Side-chain changes in a nanobody against a Blastopirellula DUF4347 protein

The surface covered by this nanobody, on a DUF4347 domain-containing protein from Blastopirellula, spans several beta strands, the side of a helix and neighboring loops. It mixes nonpolar side chains with a scattering of glutamates. All structures and outcomes described here were computed, not measured.

Target sequence: MSYGQMILLTAADPWDLERLEAHLCADCEAEPEIGMLISSSPEGARFLELQWEDWAIAVVYESGDIVRQESAEIAQSFAEFREDQERIANCSQRIIVMASDDPEMEHFHDFALLIESLEKLPGAVLFDPENETFS

Starting nanobody: QVQLQESGGGLVQAGGSLRLSCAASRSNVIYRSMNWYRQPPGMQRELVATITLAGHTDYADSVKGRFTISRDRARNTVYLQMNSLKPEDTGVYYCNAEAYTFETARLSDYWGQGTQVTVSS

A model of the two together, with the target as the first chain:
């Protein structure tokens, strides 16, 4: 079983990992068993990591022209009948949520709570790239 | 870990067709694009075709109208249909994915091992 979610942040206000960490801590809906911290991958990429004893989530923030180009493509292909299609198409910042393997789905509730907390961010639009759907 | 496995290569006469397949791992991976590259003998690897997350396709000028990239999401497989093959199309064809994984926490490139395509005159 895999978990994955893209959150398009359609508001202009800039975000970063430190603001995301502060939001998640203040909202307190996602409760990792071990903790939450900003980490670096071996290649030097920074991300926010939420840890349980046997599972973990990486939350990545991205911004810039590539994000805007891809947001425009997503809007064109999948947001045709949405009233916010143009706002989605112009989105230049996003969050990517990825999780370690959870084949027995023991952590689906934890994942859902994290996504609900991120959905509260200003202008958040949830996009599931695997199923090509907005929620 | 992203694993890409190509198949479908072989020897074919000029004017013939081949369909390459690339089976991709499904676990905890967000694929931004799936791509086919080729490396002709004695030359550098070059992009042949791409299909993005949103389904947009693009092709090298040398293969436009002859090659078609497509994707089967249920099987997590990308195909390259190669028609009207020419001796110039000879080379090793590689599947490539630009993807996010938990292990790298960033957009990264993943490569298959390659499959040989040989077009005889």

Residues are numbered sequentially along each chain, not by an antibody scheme. In the starting model, the binder's first recognition loop, CDR1, lay against the target's loops, CDR2 mainly against the helix, and CDR3 across the strands. Each mutant was made from the running best, initially the starting nanobody, and compared with it.

Mutant 1. The first change was binder threonine 101 to glycine, at a CDR3 position that only grazed target Met98. The mutant came out far behind in the prediction and was dropped. It could not be placed reliably on the target, so contacts offered no explanation, although glycine may have loosened the loop.

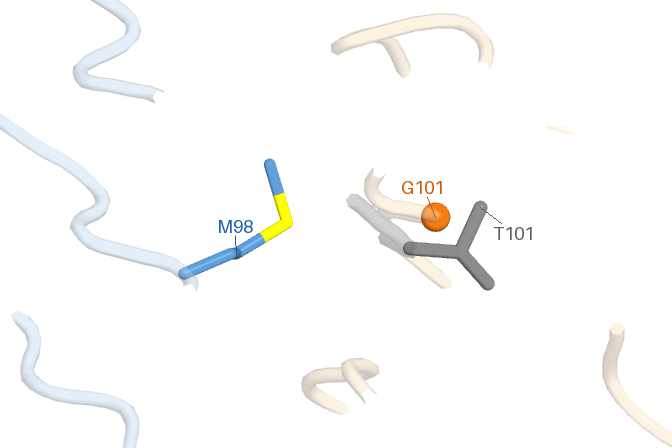
Binder threonine 101 to glycine near target Met98, with the old side chain in gray, the new residue in orange and the target in blue. Throughout, dashed lines are the polar contacts of just the one model drawn; the text follows the consensus of the predictions, so the two can differ.

Mutant 2. The same lightly touching position beside target Met98 received a bulky ring, through a change of binder threonine 101 to tryptophan. This was predicted to destabilize the complex greatly and was not kept. No dependable binding arrangement emerged, and the ring may have been too large for the site.

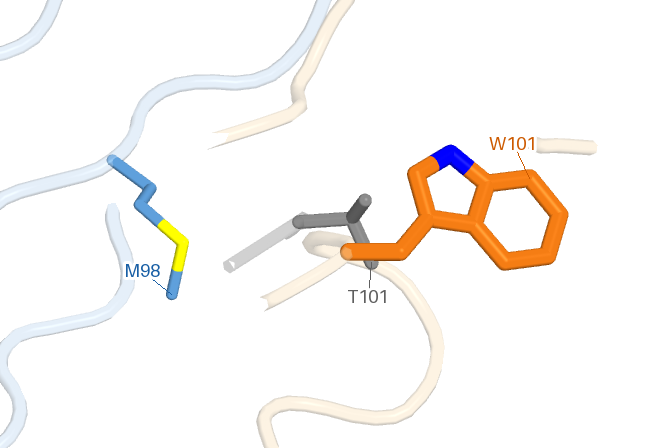
Binder threonine 101 to tryptophan, beside target Met98.

Mutant 3. Changing binder threonine 101 to lysine put a flexible, positive side chain where threonine had brushed target Met98. The mutant underperformed badly in silico and was discarded, again with its placement uncertain. Since small, bulky and charged replacements fared alike, threonine probably helped shape CDR3 despite touching so little.

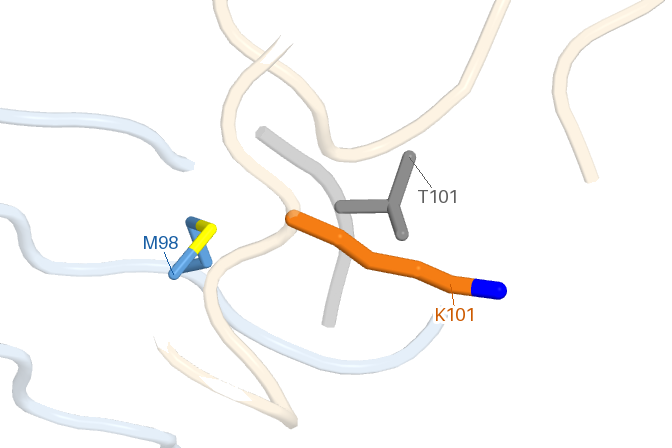
Binder threonine 101 to lysine near target Met98, with the mutant laid onto the earlier design's pose.

Mutant 4. In CDR1, the change was binder asparagine 28 to arginine. The asparagine had hydrogen-bonded to the target's Asp101 and the backbone of its Tyr3 and Ser100, and rested against its Ala99. The mutant fell far behind in the prediction, leaving the starting nanobody as the running best. With no trustworthy pose, the cause could not be traced to particular contacts.

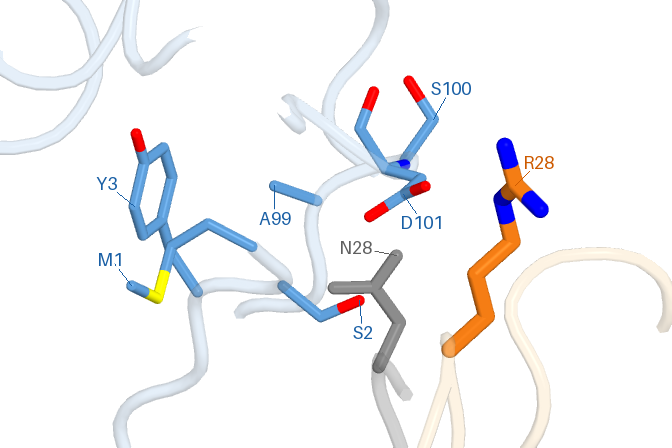
Binder asparagine 28 to arginine, with target Tyr3, Ala99, Ser100 and Asp101.

Mutant 5. Two changes came together: binder histidine 56 to arginine in CDR2 and phenylalanine 102 to tyrosine in CDR3. The histidine had touched target Glu73 and Gln76 and hydrogen-bonded to Ser77, while the phenylalanine lay on a target patch of Ala56, Ile57, Ala58, Met98, Ala99 and Ser100. The pair was predicted to stabilize the complex, and this mutant became the running best. The arginine formed a salt bridge with target Glu73, and the tyrosine kept the ring's contacts while adding a hydrogen bond to target Glu49. Either could have helped, as neither was tested alone.

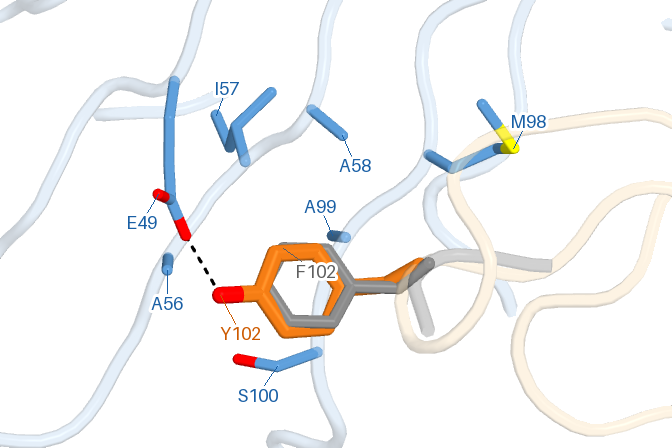
Binder phenylalanine 102 to tyrosine, with target Glu49, Ala56 to Ala58 and Met98 to Ser100.

Mutant 6. The change of binder arginine 32 to valine replaced a CDR1 residue that lay against target Glu70 and formed a salt bridge with it. The mutant underperformed in silico and was set aside. The short, neutral valine hardly reached the glutamate, suggesting that arginine's length and charge were useful here.

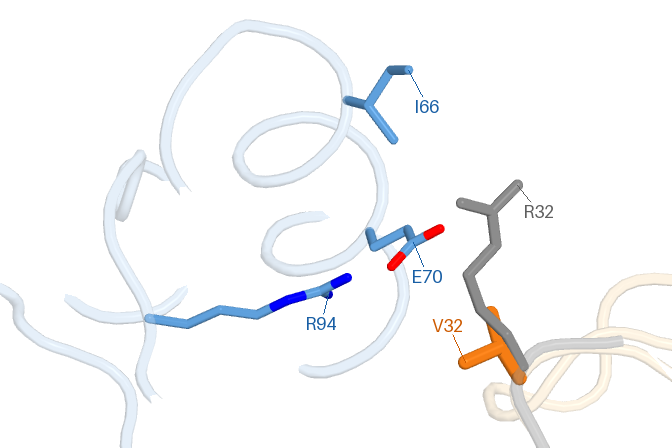
Binder arginine 32 to valine, with target Ile66, Glu70 and Arg94.

Mutant 7. Next came binder tyrosine 102 to arginine, where the ring had covered the strand patch and hydrogen-bonded to target Glu49. The change was predicted to destabilize the complex severely and was rejected. Arginine made a salt bridge with target Glu49 but, within the patch, touched only Ala56 and Ser100. Charge pairing apparently could not replace the nonpolar packing, even with another new salt bridge between binder Arg71 and target Glu132.

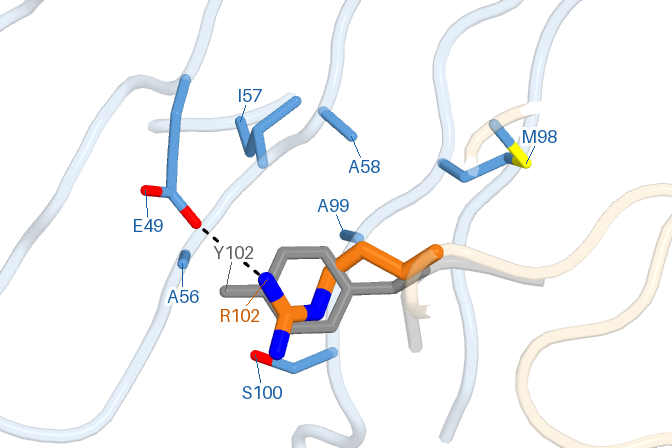
Binder tyrosine 102 to arginine, with target Glu49 and the patch around Ala56 and Ser100.

Mutant 8. Another CDR3 ring was replaced by changing binder tyrosine 100 to valine. On the target, it had hydrogen-bonded to Glu62 and Arg94 and pressed against Glu62, Ile96 and Met98. The mutant came out far behind in the prediction and went no further. Its pose was unresolved, but valine presumably lacked both the reach and the hydroxyl needed for those contacts.

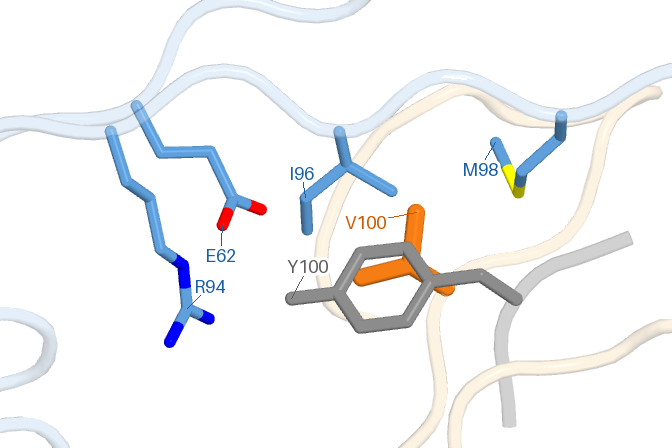
Binder tyrosine 100 to valine, with target Glu62, Arg94, Ile96 and Met98.

Mutant 9. The change of binder asparagine 28 to arginine recurred, now in a nanobody carrying Arg56 and Tyr102. The asparagine still had its hydrogen bonds to target Tyr3, Ser100 and Asp101. The mutant came out about level in the prediction, and the running best stood. The arginine touched target Met1 and engaged target Glu130 through a salt bridge and a backbone hydrogen bond, perhaps offsetting the bonds it gave up. The contrast with mutant 4 suggests that a change's predicted effect can depend on the surrounding sequence.

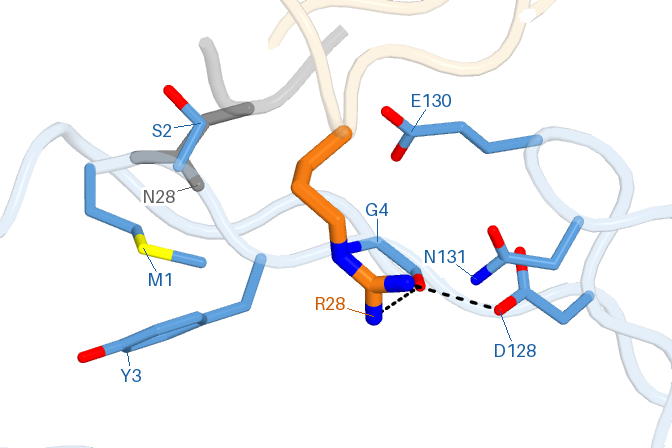
Binder asparagine 28 to arginine near target Met1, Tyr3 and Glu130, with the old binder laid onto the new pose.

Mutant 10. Two CDR1 neighbors were changed, binder valine 29 to isoleucine and isoleucine 30 to leucine. The first had no persistent target contact, and the second touched target Gly4 and Pro129. The pair underperformed in silico and was not retained. Contacts at both positions stayed the same, while small shifts appeared elsewhere, including binder Leu53 parting from target Phe127. These did not clearly explain the result, and neither change could be blamed alone.

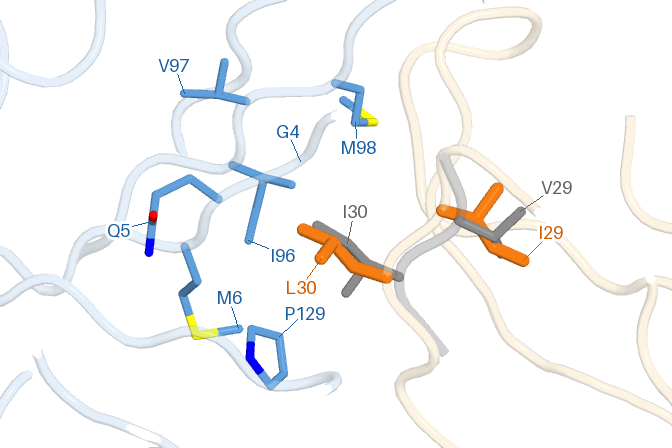
Binder valine 29 to isoleucine and isoleucine 30 to leucine, with target Gly4, Gln5, Met98 and Pro129.

Mutant 11. Changing binder arginine 26 to threonine replaced a CDR1 residue that formed a salt bridge with target Glu130. Predicted stability was essentially unchanged, and the arginine stayed. Threonine only skimmed target Ser2 and Glu130, so this bridge seemed to contribute little, as is common for charge pairs exposed to water.

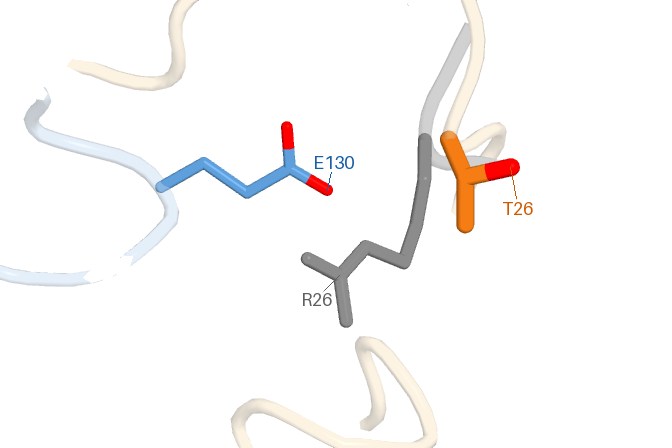
Binder arginine 26 to threonine, beside target Glu130.

Mutant 12. In CDR2, the change was binder leucine 53 to histidine. The leucine had nestled against target Ile74, Phe127 and Pro129. The mutant underperformed by a wide margin in silico and was dropped. Histidine still touched target Pro129 and hydrogen-bonded to its backbone, but lost the other partners. A polar ring was probably a poor match for this greasy spot.

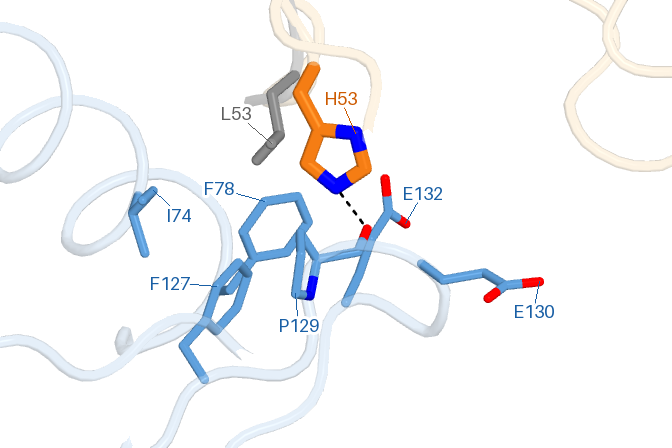
Binder leucine 53 to histidine, with target Ile74, Phe78, Phe127 and Pro129.

Mutant 13. The change of binder tyrosine 102 to isoleucine exchanged the ring on the strand patch, with its hydrogen bond to target Glu49, for a branched hydrocarbon. The mutant came out behind in the prediction, so tyrosine remained. Isoleucine kept most of the patch but lost target Met98 and Glu49. The setback was smaller than with arginine, suggesting that a nonpolar side chain could partly stand in for a flat ring.

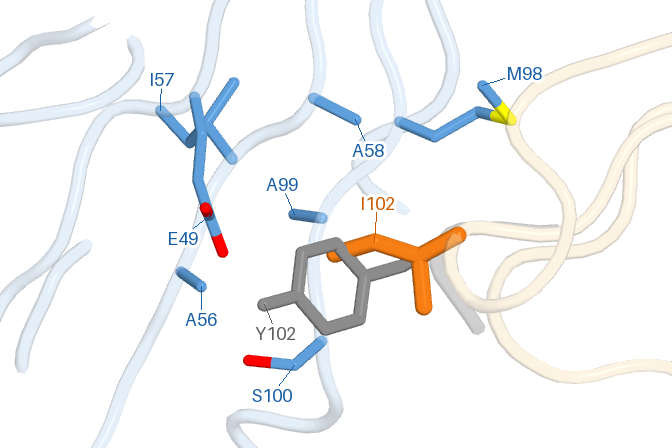
Binder tyrosine 102 to isoleucine, with target Glu49, Ile57, Met98 and their neighbors.

Mutant 14. The change of binder glycine 55 to arginine added a side chain at a CDR2 position with no lasting target contact. The mutant outperformed the running best in silico and replaced it. The arginine lay against target Phe78 and formed a salt bridge with target Glu132, likely profiting from both its long stem and its charged tip. Binder Leu53 again lost touch with target Phe127, so that particular contact appeared dispensable.

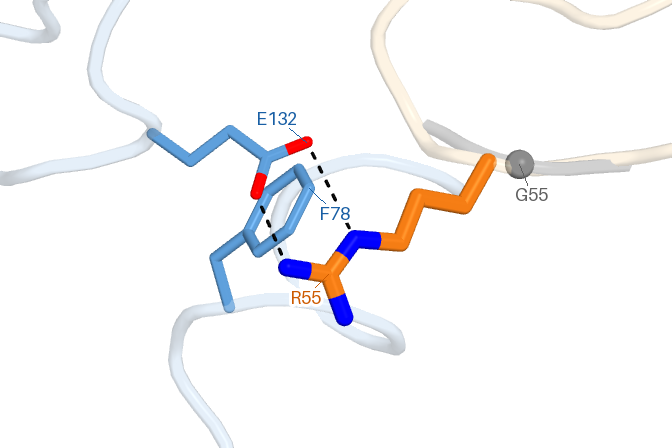
Binder glycine 55 to arginine, with target Phe78 and Glu132.

Mutant 15. This mutant combined binder threonine 101 to serine with tyrosine 102 to glutamate. The threonine had grazed target Met98, and the tyrosine had engaged the strand patch and target Glu49. Together the changes were predicted to destabilize the complex greatly, and neither was kept. Serine still brushed target Met98, while glutamate touched only target Met98, Ala99 and Ser100. Replacing the ring with a negative charge near target Glu49 was a plausible cause, although serine may also have disturbed the loop.

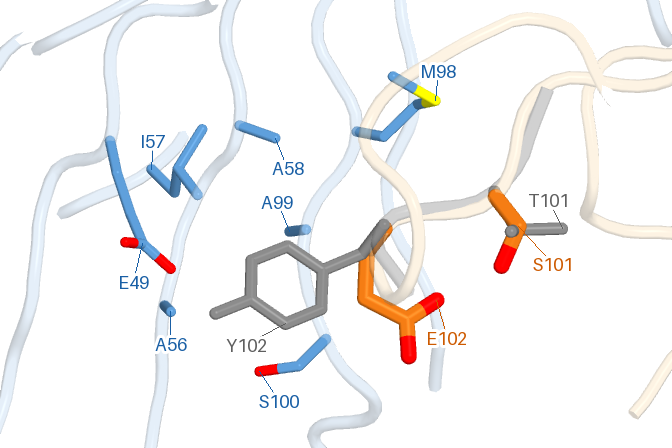
Binder threonine 101 to serine and tyrosine 102 to glutamate, with target Glu49, Ala56 to Ala58 and Met98 to Ser100.

Mutant 16. Changing binder asparagine 28 to alanine shortened a residue whose only contact by then was a hydrogen bond to target Asp101. The mutant came out ahead in the prediction and became the running best. Alanine made no consistent target contact, but binder Arg71, in the framework, gained a salt bridge with target Glu130. The benefit was probably indirect, perhaps because a small residue let CDR1 settle differently.

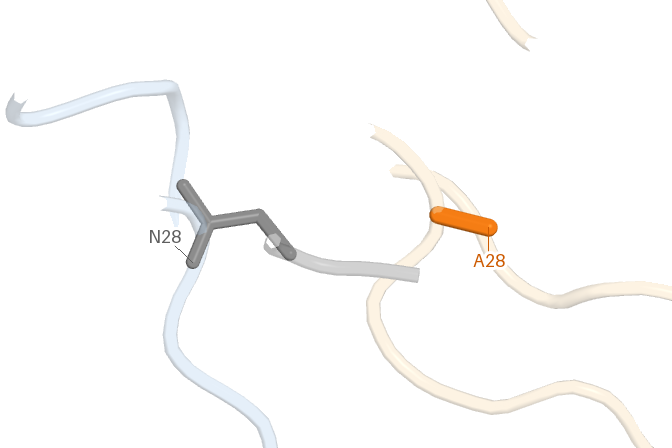
Binder asparagine 28 to alanine, with the old binder laid onto the new pose and no target residue near enough to be drawn.

Mutant 17. Two hydroxyls were removed by changing binder tyrosine 31 to phenylalanine and tyrosine 102 to phenylalanine. The former, in CDR1, had hydrogen-bonded through its backbone to target Glu130, and the latter had covered the patch and bonded to target Glu49. The mutant performed about equally in silico and was not adopted. The backbone bond and ring packing survived, while the bond to target Glu49 vanished. This hinted that the ring mattered more than its hydroxyl and that binder Arg56 may have driven the gain in mutant 5, though paired changes could not establish either point.

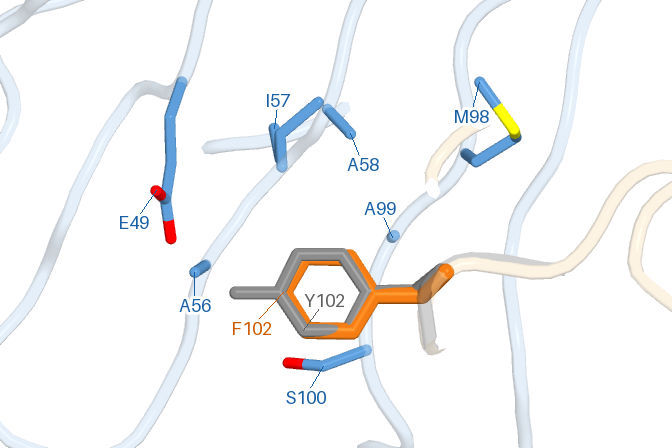
Binder tyrosine 102 to phenylalanine, with target Glu49 and the patch around Ile57 and Ala99.

The best design overall was mutant 16, which carried asparagine 28 to alanine, glycine 55 to arginine, histidine 56 to arginine and phenylalanine 102 to tyrosine. It far outperformed the starting nanobody in silico, and its interface was predicted with confidence.

Final nanobody: QVQLQESGGGLVQAGGSLRLSCAASRSAVIYRSMNWYRQPPGMQRELVATITLARRTDYADSVKGRFTISRDRARNTVYLQMNSLKPEDTGVYYCNAEAYTYETARLSDYWGQGTQVTVSS

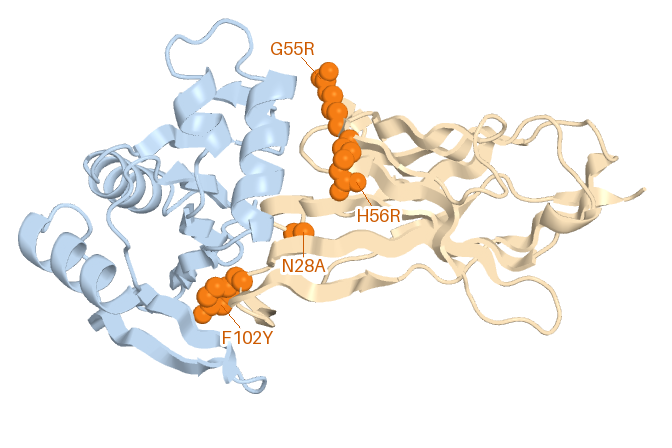
The whole final complex, with the target in pale blue, the binder in pale orange and the side chains that differ from the start as orange spheres.

Against this target, the predictions favor aromatic rings over the strands: binder Tyr100 against target Glu62, Arg94, Ile96 and Met98, and tyrosine or phenylalanine at binder position 102 on the alanine-rich patch. They favor threonine between those rings, leucine at binder position 53 against target Ile74 and Pro129, and a small alanine at binder position 28. They also favor arginines that reach the target's glutamates, with binder Arg32, Arg55 and Arg56 meeting target Glu70, Glu132 and Glu73, respectively, although the salt bridge from binder Arg26 appeared optional. In the binder, they disfavor a charged or nonaromatic residue at 102, histidine at 53, valine at 32 or 100, and the paired reshaping of 29 and 30. Positive charge was favored where it added to the nonpolar packing, and not where it displaced it.